Engineer: The target is a bacterial HEAT repeat domain-containing protein, possibly just one domain: MRDRYEPESAFVKAIIAEEVPLSGSEWADHNLQRLIELTRDDIVSNRDWAAFLLAQEDADTPAVRDALLHAASDREAIVRAEAVLGLAKRDALLA

The starting design is an 87-residue minibinder: SMSLRALKRLAFKLIHILKFAGVDEEVISNLNEELENAKTPDEAIEVIEEAMELLRERVVEEEDPDFVEYVEGLIAYVERVLREQQQ

How does it sit?

Analyst: Binder helix 1 lies across target W49, F52 and I78, with binder K13 forming salt bridges to target D48 and E82. Helix 4 meets the target's Y5 to P7 loop. Every structure and outcome here comes from a computed prediction of the interface, not a measurement.

Engineer: The first candidate combines R9->Y, F20->E, E69->M and A76->V. In helix 1, R9 contacts target I15, E18, F52 and L53, and F20 covers target I78 and A81. In helix 4, E69 grazes target Y5 and A76 has no lasting contact. Does the set help, hurt or do neither?

Analyst: It hurts predicted binding badly, and no reliable pose emerges. Losing a salt bridge and putting charge on a nonpolar patch are plausible causes, but neither is isolated.

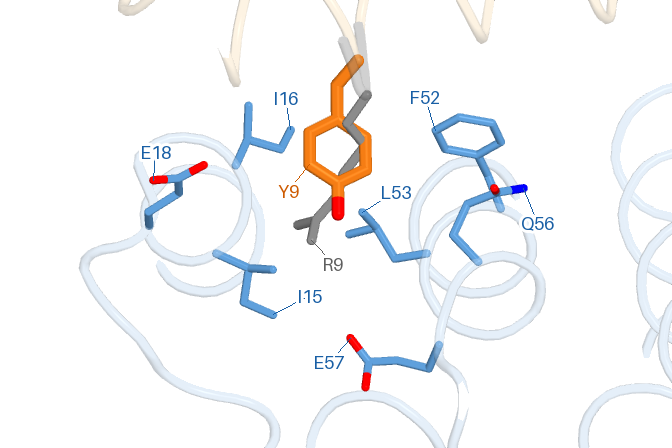
R9->Y near target I15, E18, F52 and L53, with the old side chain gray, the new one orange and target residues blue. Here and below, any dashes link polar atoms that lie close in one sampled model; the discussion ignores those that don't recur across predictions.

Engineer: How does E69->K alone alter the interaction, given that light touch on target Y5?

Analyst: The modelled interaction is about the same, so the starting design stays. The lysine finds no stable partner, suggesting that charge matters little at this edge.

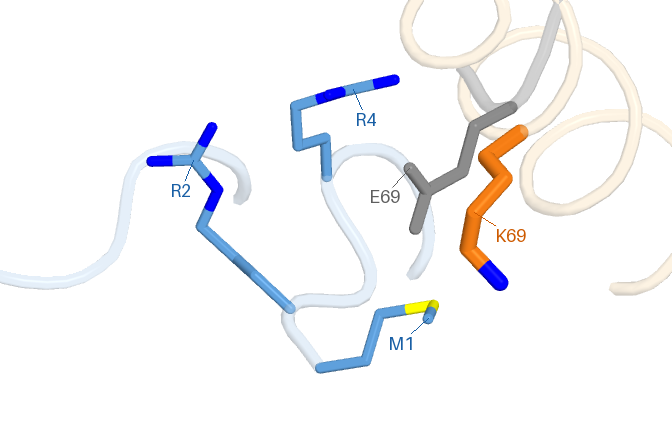
E69->K near target M1, R2 and R4.

Engineer: Binder R9 hydrogen-bonds to the target's I15 backbone, pairs with its E18 and leans on its F52 and L53. Would R9->K hold more firmly?

Analyst: Yes, more firmly by prediction, and it becomes the current lead. Lysine keeps those contacts and adds target I16, although binder S3 loses its hydrogen bond to target E18. The slimmer cation may fit better.

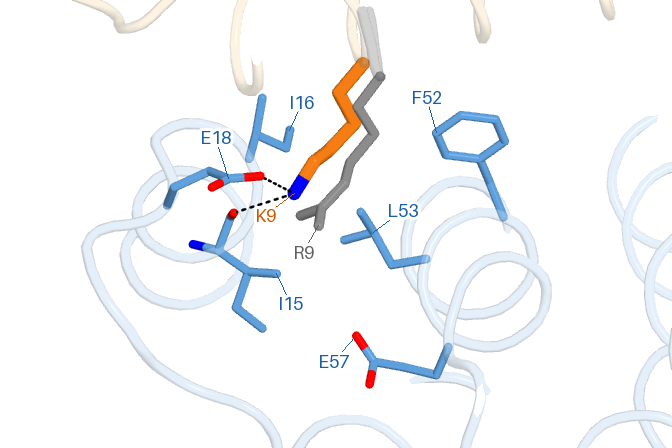
R9->K among target I15, I16, E18, F52 and L53.

Engineer: G73, in binder helix 4, has no regular target contact. True or false: G73->W would favor binding.

Analyst: False; it is predicted to disfavor binding. Tryptophan reaches target Y5, E6, P7 and S45, but binder Y77 comes off target W49. The added bulk may disturb more useful packing nearby.

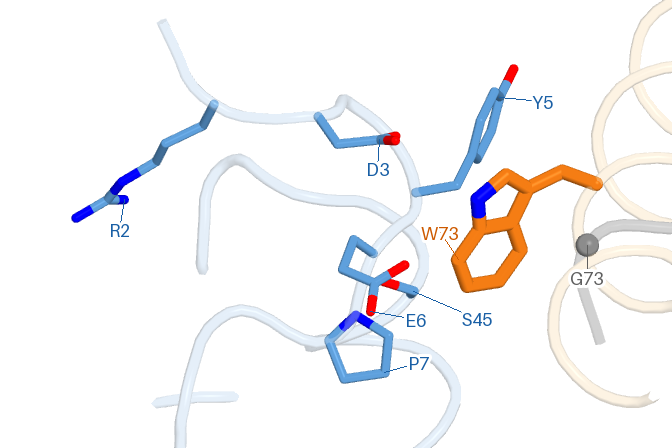
G73->W beside target Y5, E6, P7 and S45.

Engineer: A6, in binder helix 1, rests on target A17. Is A6->G expected to enhance or reduce affinity?

Analyst: It is expected to reduce it. Glycine only skims target I16 and E18, and binder K9 loses packing against that glutamate, though binder L74 gains target W49. In this background, the methyl group may help seat the helix.

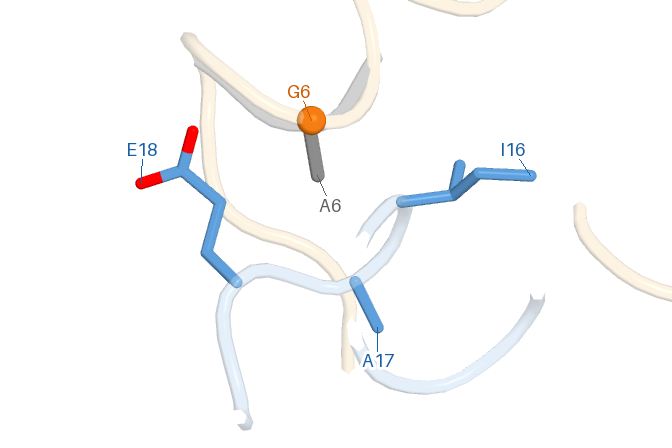
A6->G beside target I16, A17 and E18.

Engineer: Binder F20 now covers target I78, A81, E82 and L85. Should I expect F20->N to boost binding?

Analyst: No, expect a decline. Asparagine retains only target A81, and binder I17 and K9 also lose packing. A small polar amide probably cannot replace a broad ring on this largely hydrophobic patch.

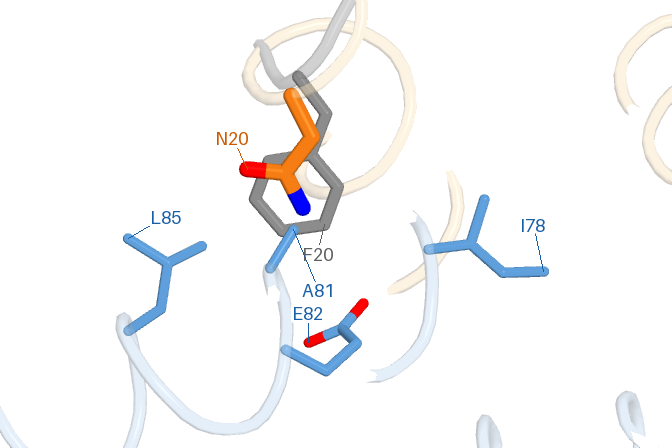
F20->N against target I78, A81, E82 and L85.

Engineer: Binder F12 lies against target F52 and Q56, and binder Y77 against target E6, P7 and W49. How do you rate F12->M with Y77->W?

Analyst: The pair helps predicted binding and joins K9 in the current lead. Methionine keeps only target F52, while tryptophan keeps the tyrosine's partners and adds target K13. The larger ring may fill that surface better, but either replacement could be responsible.

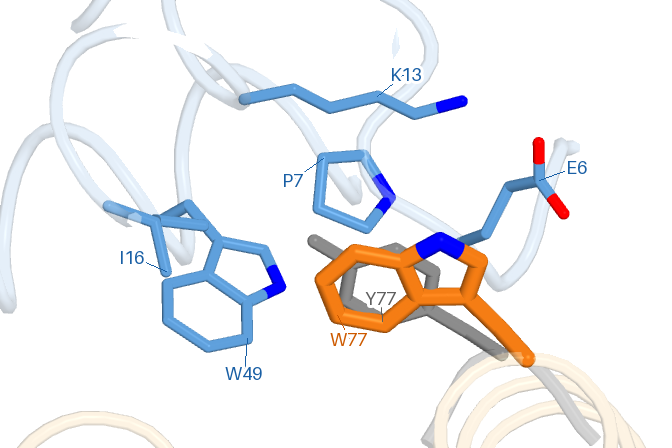
Y77->W among target E6, P7, K13 and W49.

Engineer: Next come S3->I, K13->L, F20->H and D66->N. Binder S3, in a loop, grazes target E18; binder K13 bridges target D48 and E82 while lying along W49 and F52. Binder F20 covers its patch, and D66 has no steady partner. What happens to the interaction?

Analyst: It is greatly diminished in the prediction, with no trustworthy pose to inspect. Removing the charge between two target carboxylates is a reasonable suspect, though the other replacements cloud that inference.

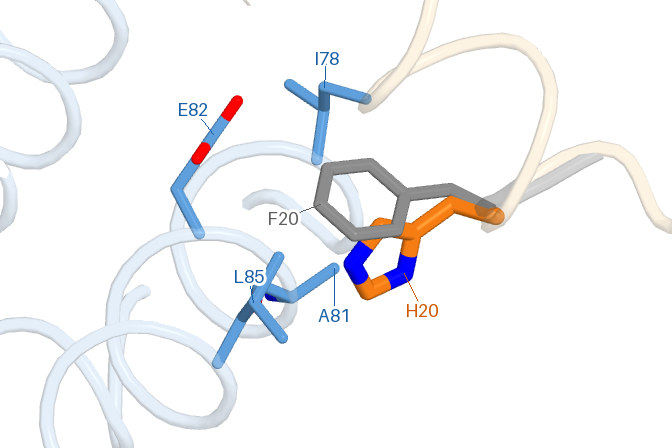
F20->H, with the variant laid onto the earlier design's pose, near target I78, A81, E82 and L85.

Engineer: L10, in binder helix 1, sits against target I16. Would L10->V give a firmer hold?

Analyst: No, the computed hold is about as firm as before, so leucine stays. The shorter valine hardly reaches target I16, suggesting that this contact has some slack.

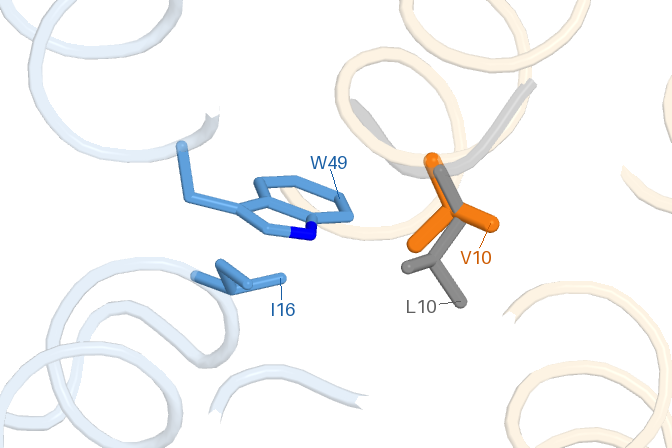
L10->V near target I16 and W49.

Engineer: Consider M2->H, L10->K, E69->L and G73->D. Binder M2 brushes target I16 and A17, and L10 meets that same I16. Binder E69 now rests on target M1 and Y5, and binder G73 skims that tyrosine. True or false: these favor binding.

Analyst: False; they strongly disfavor predicted binding, and the pose shifts. Binder K10 and D73 form salt bridges to target E6 and R4, respectively, but H2 and L69 find no steady partners, and binder M12 leaves target F52. The new charge pairs may draw the binder out of a better seat.

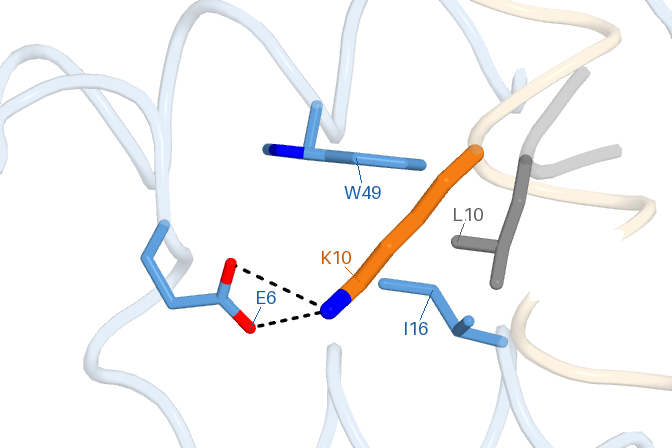
L10->K near target E6, I16 and W49.

Engineer: A6->G returns, now alongside binder M12 and W77, with the alanine still on target A17. Is it affinity-enhancing or affinity-reducing?

Analyst: Here it is expected to be enhancing, and it enters the current lead. Glycine just grazes target I16, while binder M2, L10 and Y70 gain target A17, W49 and V44, respectively. Binder K9 and R80 lose their salt bridges. Removing the methyl may let this version settle differently; the opposite result earlier shows that the effect depends on the surrounding sequence.

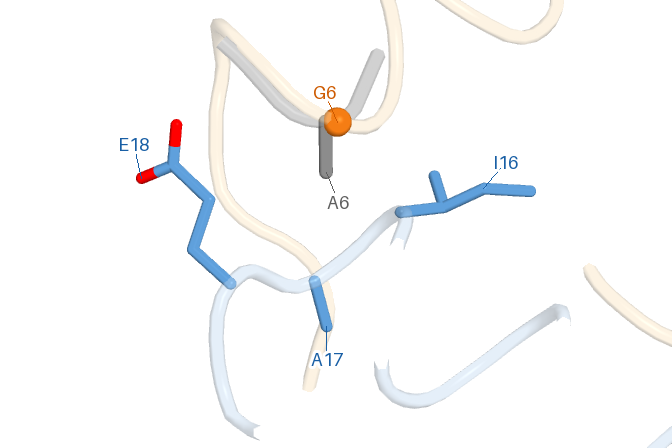
A6->G near target I16, A17 and E18.

Engineer: Now M12->E, I17->V, P65->Q and W77->Y. Binder M12 touches target F52, I17 touches target I78, and P65 has no steady contact. Binder W77 spans target Y5, P7, S9, V12, K13 and W49. Is a boost likely?

Analyst: No, expect a steep decline. The tyrosine lacks tryptophan's hydrogen bond to target S9 and its reach to V12, valine scarcely meets target I78, and binder F20 loses target E82 and L85. Thinner packing may outweigh the hydrogen bond that binder E12 makes to target Q56.

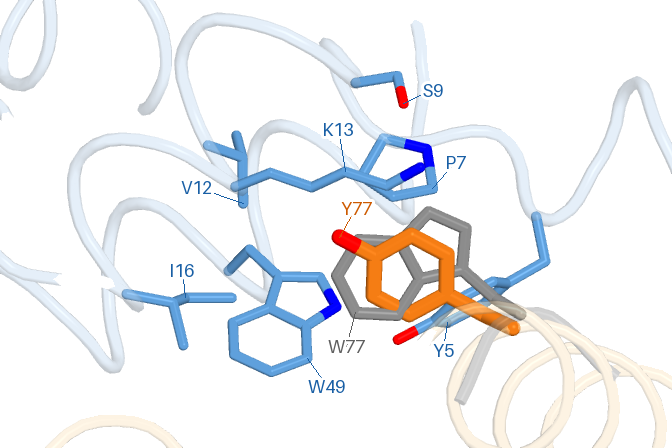
W77->Y among target Y5, P7, S9, V12, K13 and W49.

Engineer: Take K9->M, L10->Y, H16->S and Y70->R. Binder K9 and L10 share target I16, the leucine also reaching W49. Binder H16 lies on target F52 and L85 and hydrogen-bonds to E82. Binder Y70 sits among target Y5, V44, S45 and I78, hydrogen-bonding to D48. Helpful, harmful or neutral?

Analyst: Harmful to predicted binding. Binder M9 meets target Q56, and Y10 keeps only target I16. Serine preserves the bond to target E82 without the ring's packing, while arginine trades target D48 for salt bridges to D3 and E76. Polar contacts apparently fail to repay the lost aromatic packing, though no single cause is isolated.

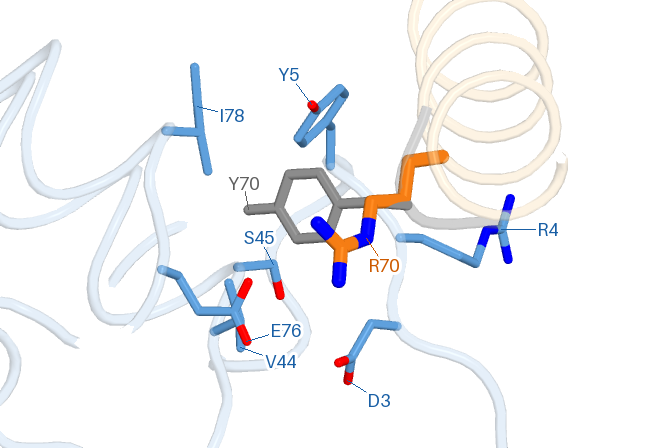
Y70->R among target D3, R4, Y5, E76 and I78.

Engineer: In binder helix 4, G73 lightly touches target Y5, and V81 rests on target K13. How do G73->P and V81->R alter the interaction?

Analyst: The modelled interaction is sharply diminished. Proline merely brushes target E6, and arginine target A17, while binder K9, L10 and I17 lose packing. Proline may distort the helix, and arginine may be repelled by the target's lysine.

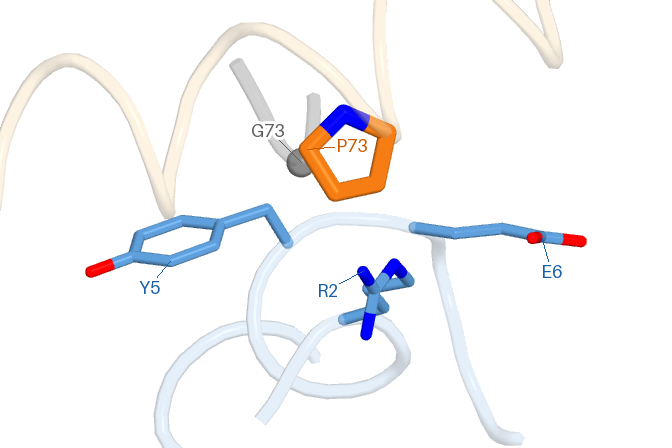
G73->P near target R2, Y5 and E6.

Engineer: Binder R5 forms a salt bridge with target E18, whereas binder L18, K19 and P65 have no persistent contacts. With R5->K, L18->M, K19->I and P65->Q, would the hold be firmer?

Analyst: Yes, it is predicted to be firmer, and all four enter the current lead. Binder K5 lies against target E18, I19 grazes target L85, and binder M18 and Q65 remain unengaged. Binder K9 regains its salt bridge and target L53, while H16 adds a hydrogen bond to target Q56, although some packing elsewhere goes. The benefit may come indirectly from how helix 1 sits; the replaced residues' own contacts do not explain it.

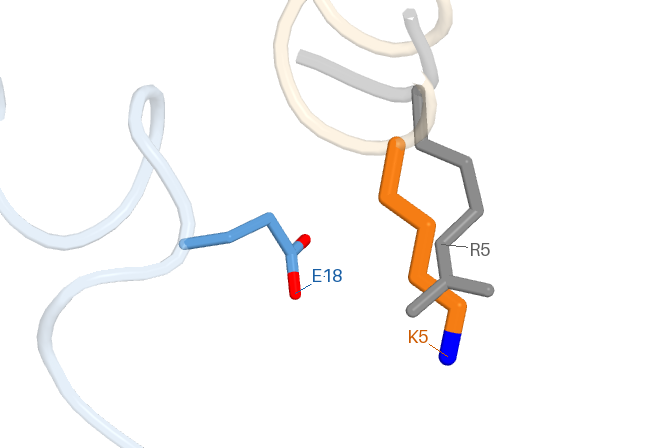
R5->K beside target E18.

Engineer: Consider H16->S, I17->V, F20->M and W77->R. Binder H16 engages target F52, Q56, E82 and L85; I17 skims target I78 and E82; F20 covers its usual patch; and W77 lies on target Y5, E6, P7 and W49. True or false: this candidate favors binding.

Analyst: False; predicted binding is far worse. Serine keeps only the bond to target E82, valine loses contact, and methionine misses target I78. Arginine exchanges the tryptophan's packing for a salt bridge to target E8. Removing three rings together probably leaves too much surface uncovered.

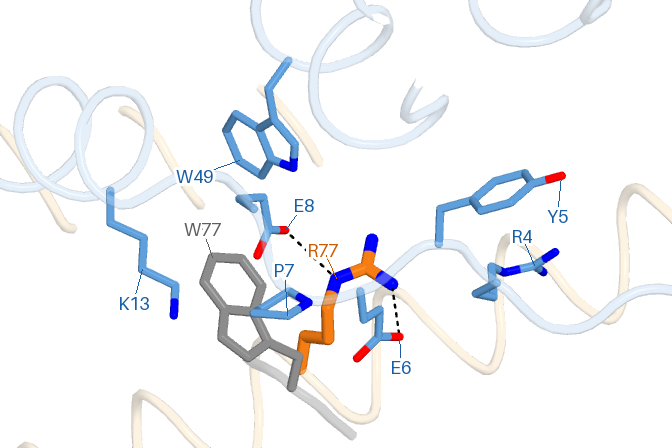
W77->R among target Y5, E6, P7, E8 and W49.

Engineer: Which design is best overall?

Analyst: The one carrying R5->K, A6->G, R9->K, F12->M, L18->M, K19->I, P65->Q and Y77->W. It is predicted to bind far better than the start, with a confidently modelled interface: SMSLKGLKKLAMKLIHIMIFAGVDEEVISNLNEELENAKTPDEAIEVIEEAMELLRERVVEEEDQDFVEYVEGLIAWVERVLREQQQ

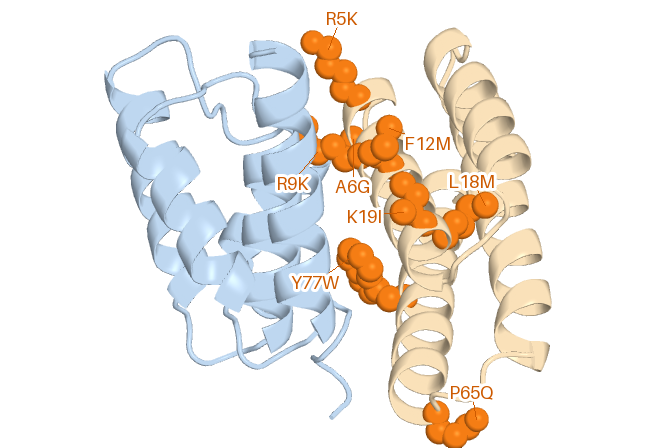
The final complex, with the target pale blue, the binder pale orange and side chains that differ from the start as orange spheres.

Engineer: What does this target want from a binder?

Analyst: The predictions favor broad packing with a few well-placed charges. On binder helix 1, that means lysine at 9 near target E18 and phenylalanine at 20 over target I78, A81 and L85, both supported by single replacements. Every lead also keeps binder K13 between target D48 and E82, and binder H16 against target F52 and E82. On helix 4, they favor tyrosine at 70, bonded to target D48, and tryptophan at 77, across the target's loop and W49. Evidence for those four comes only from contacts and combined replacements.

Binder position 10 tolerates valine and 69 tolerates lysine, while glycine at 6 depends on its background. The predictions favor leaving glycine at 73, and they argue against polar side chains at 20 or trading interface rings for new salt bridges.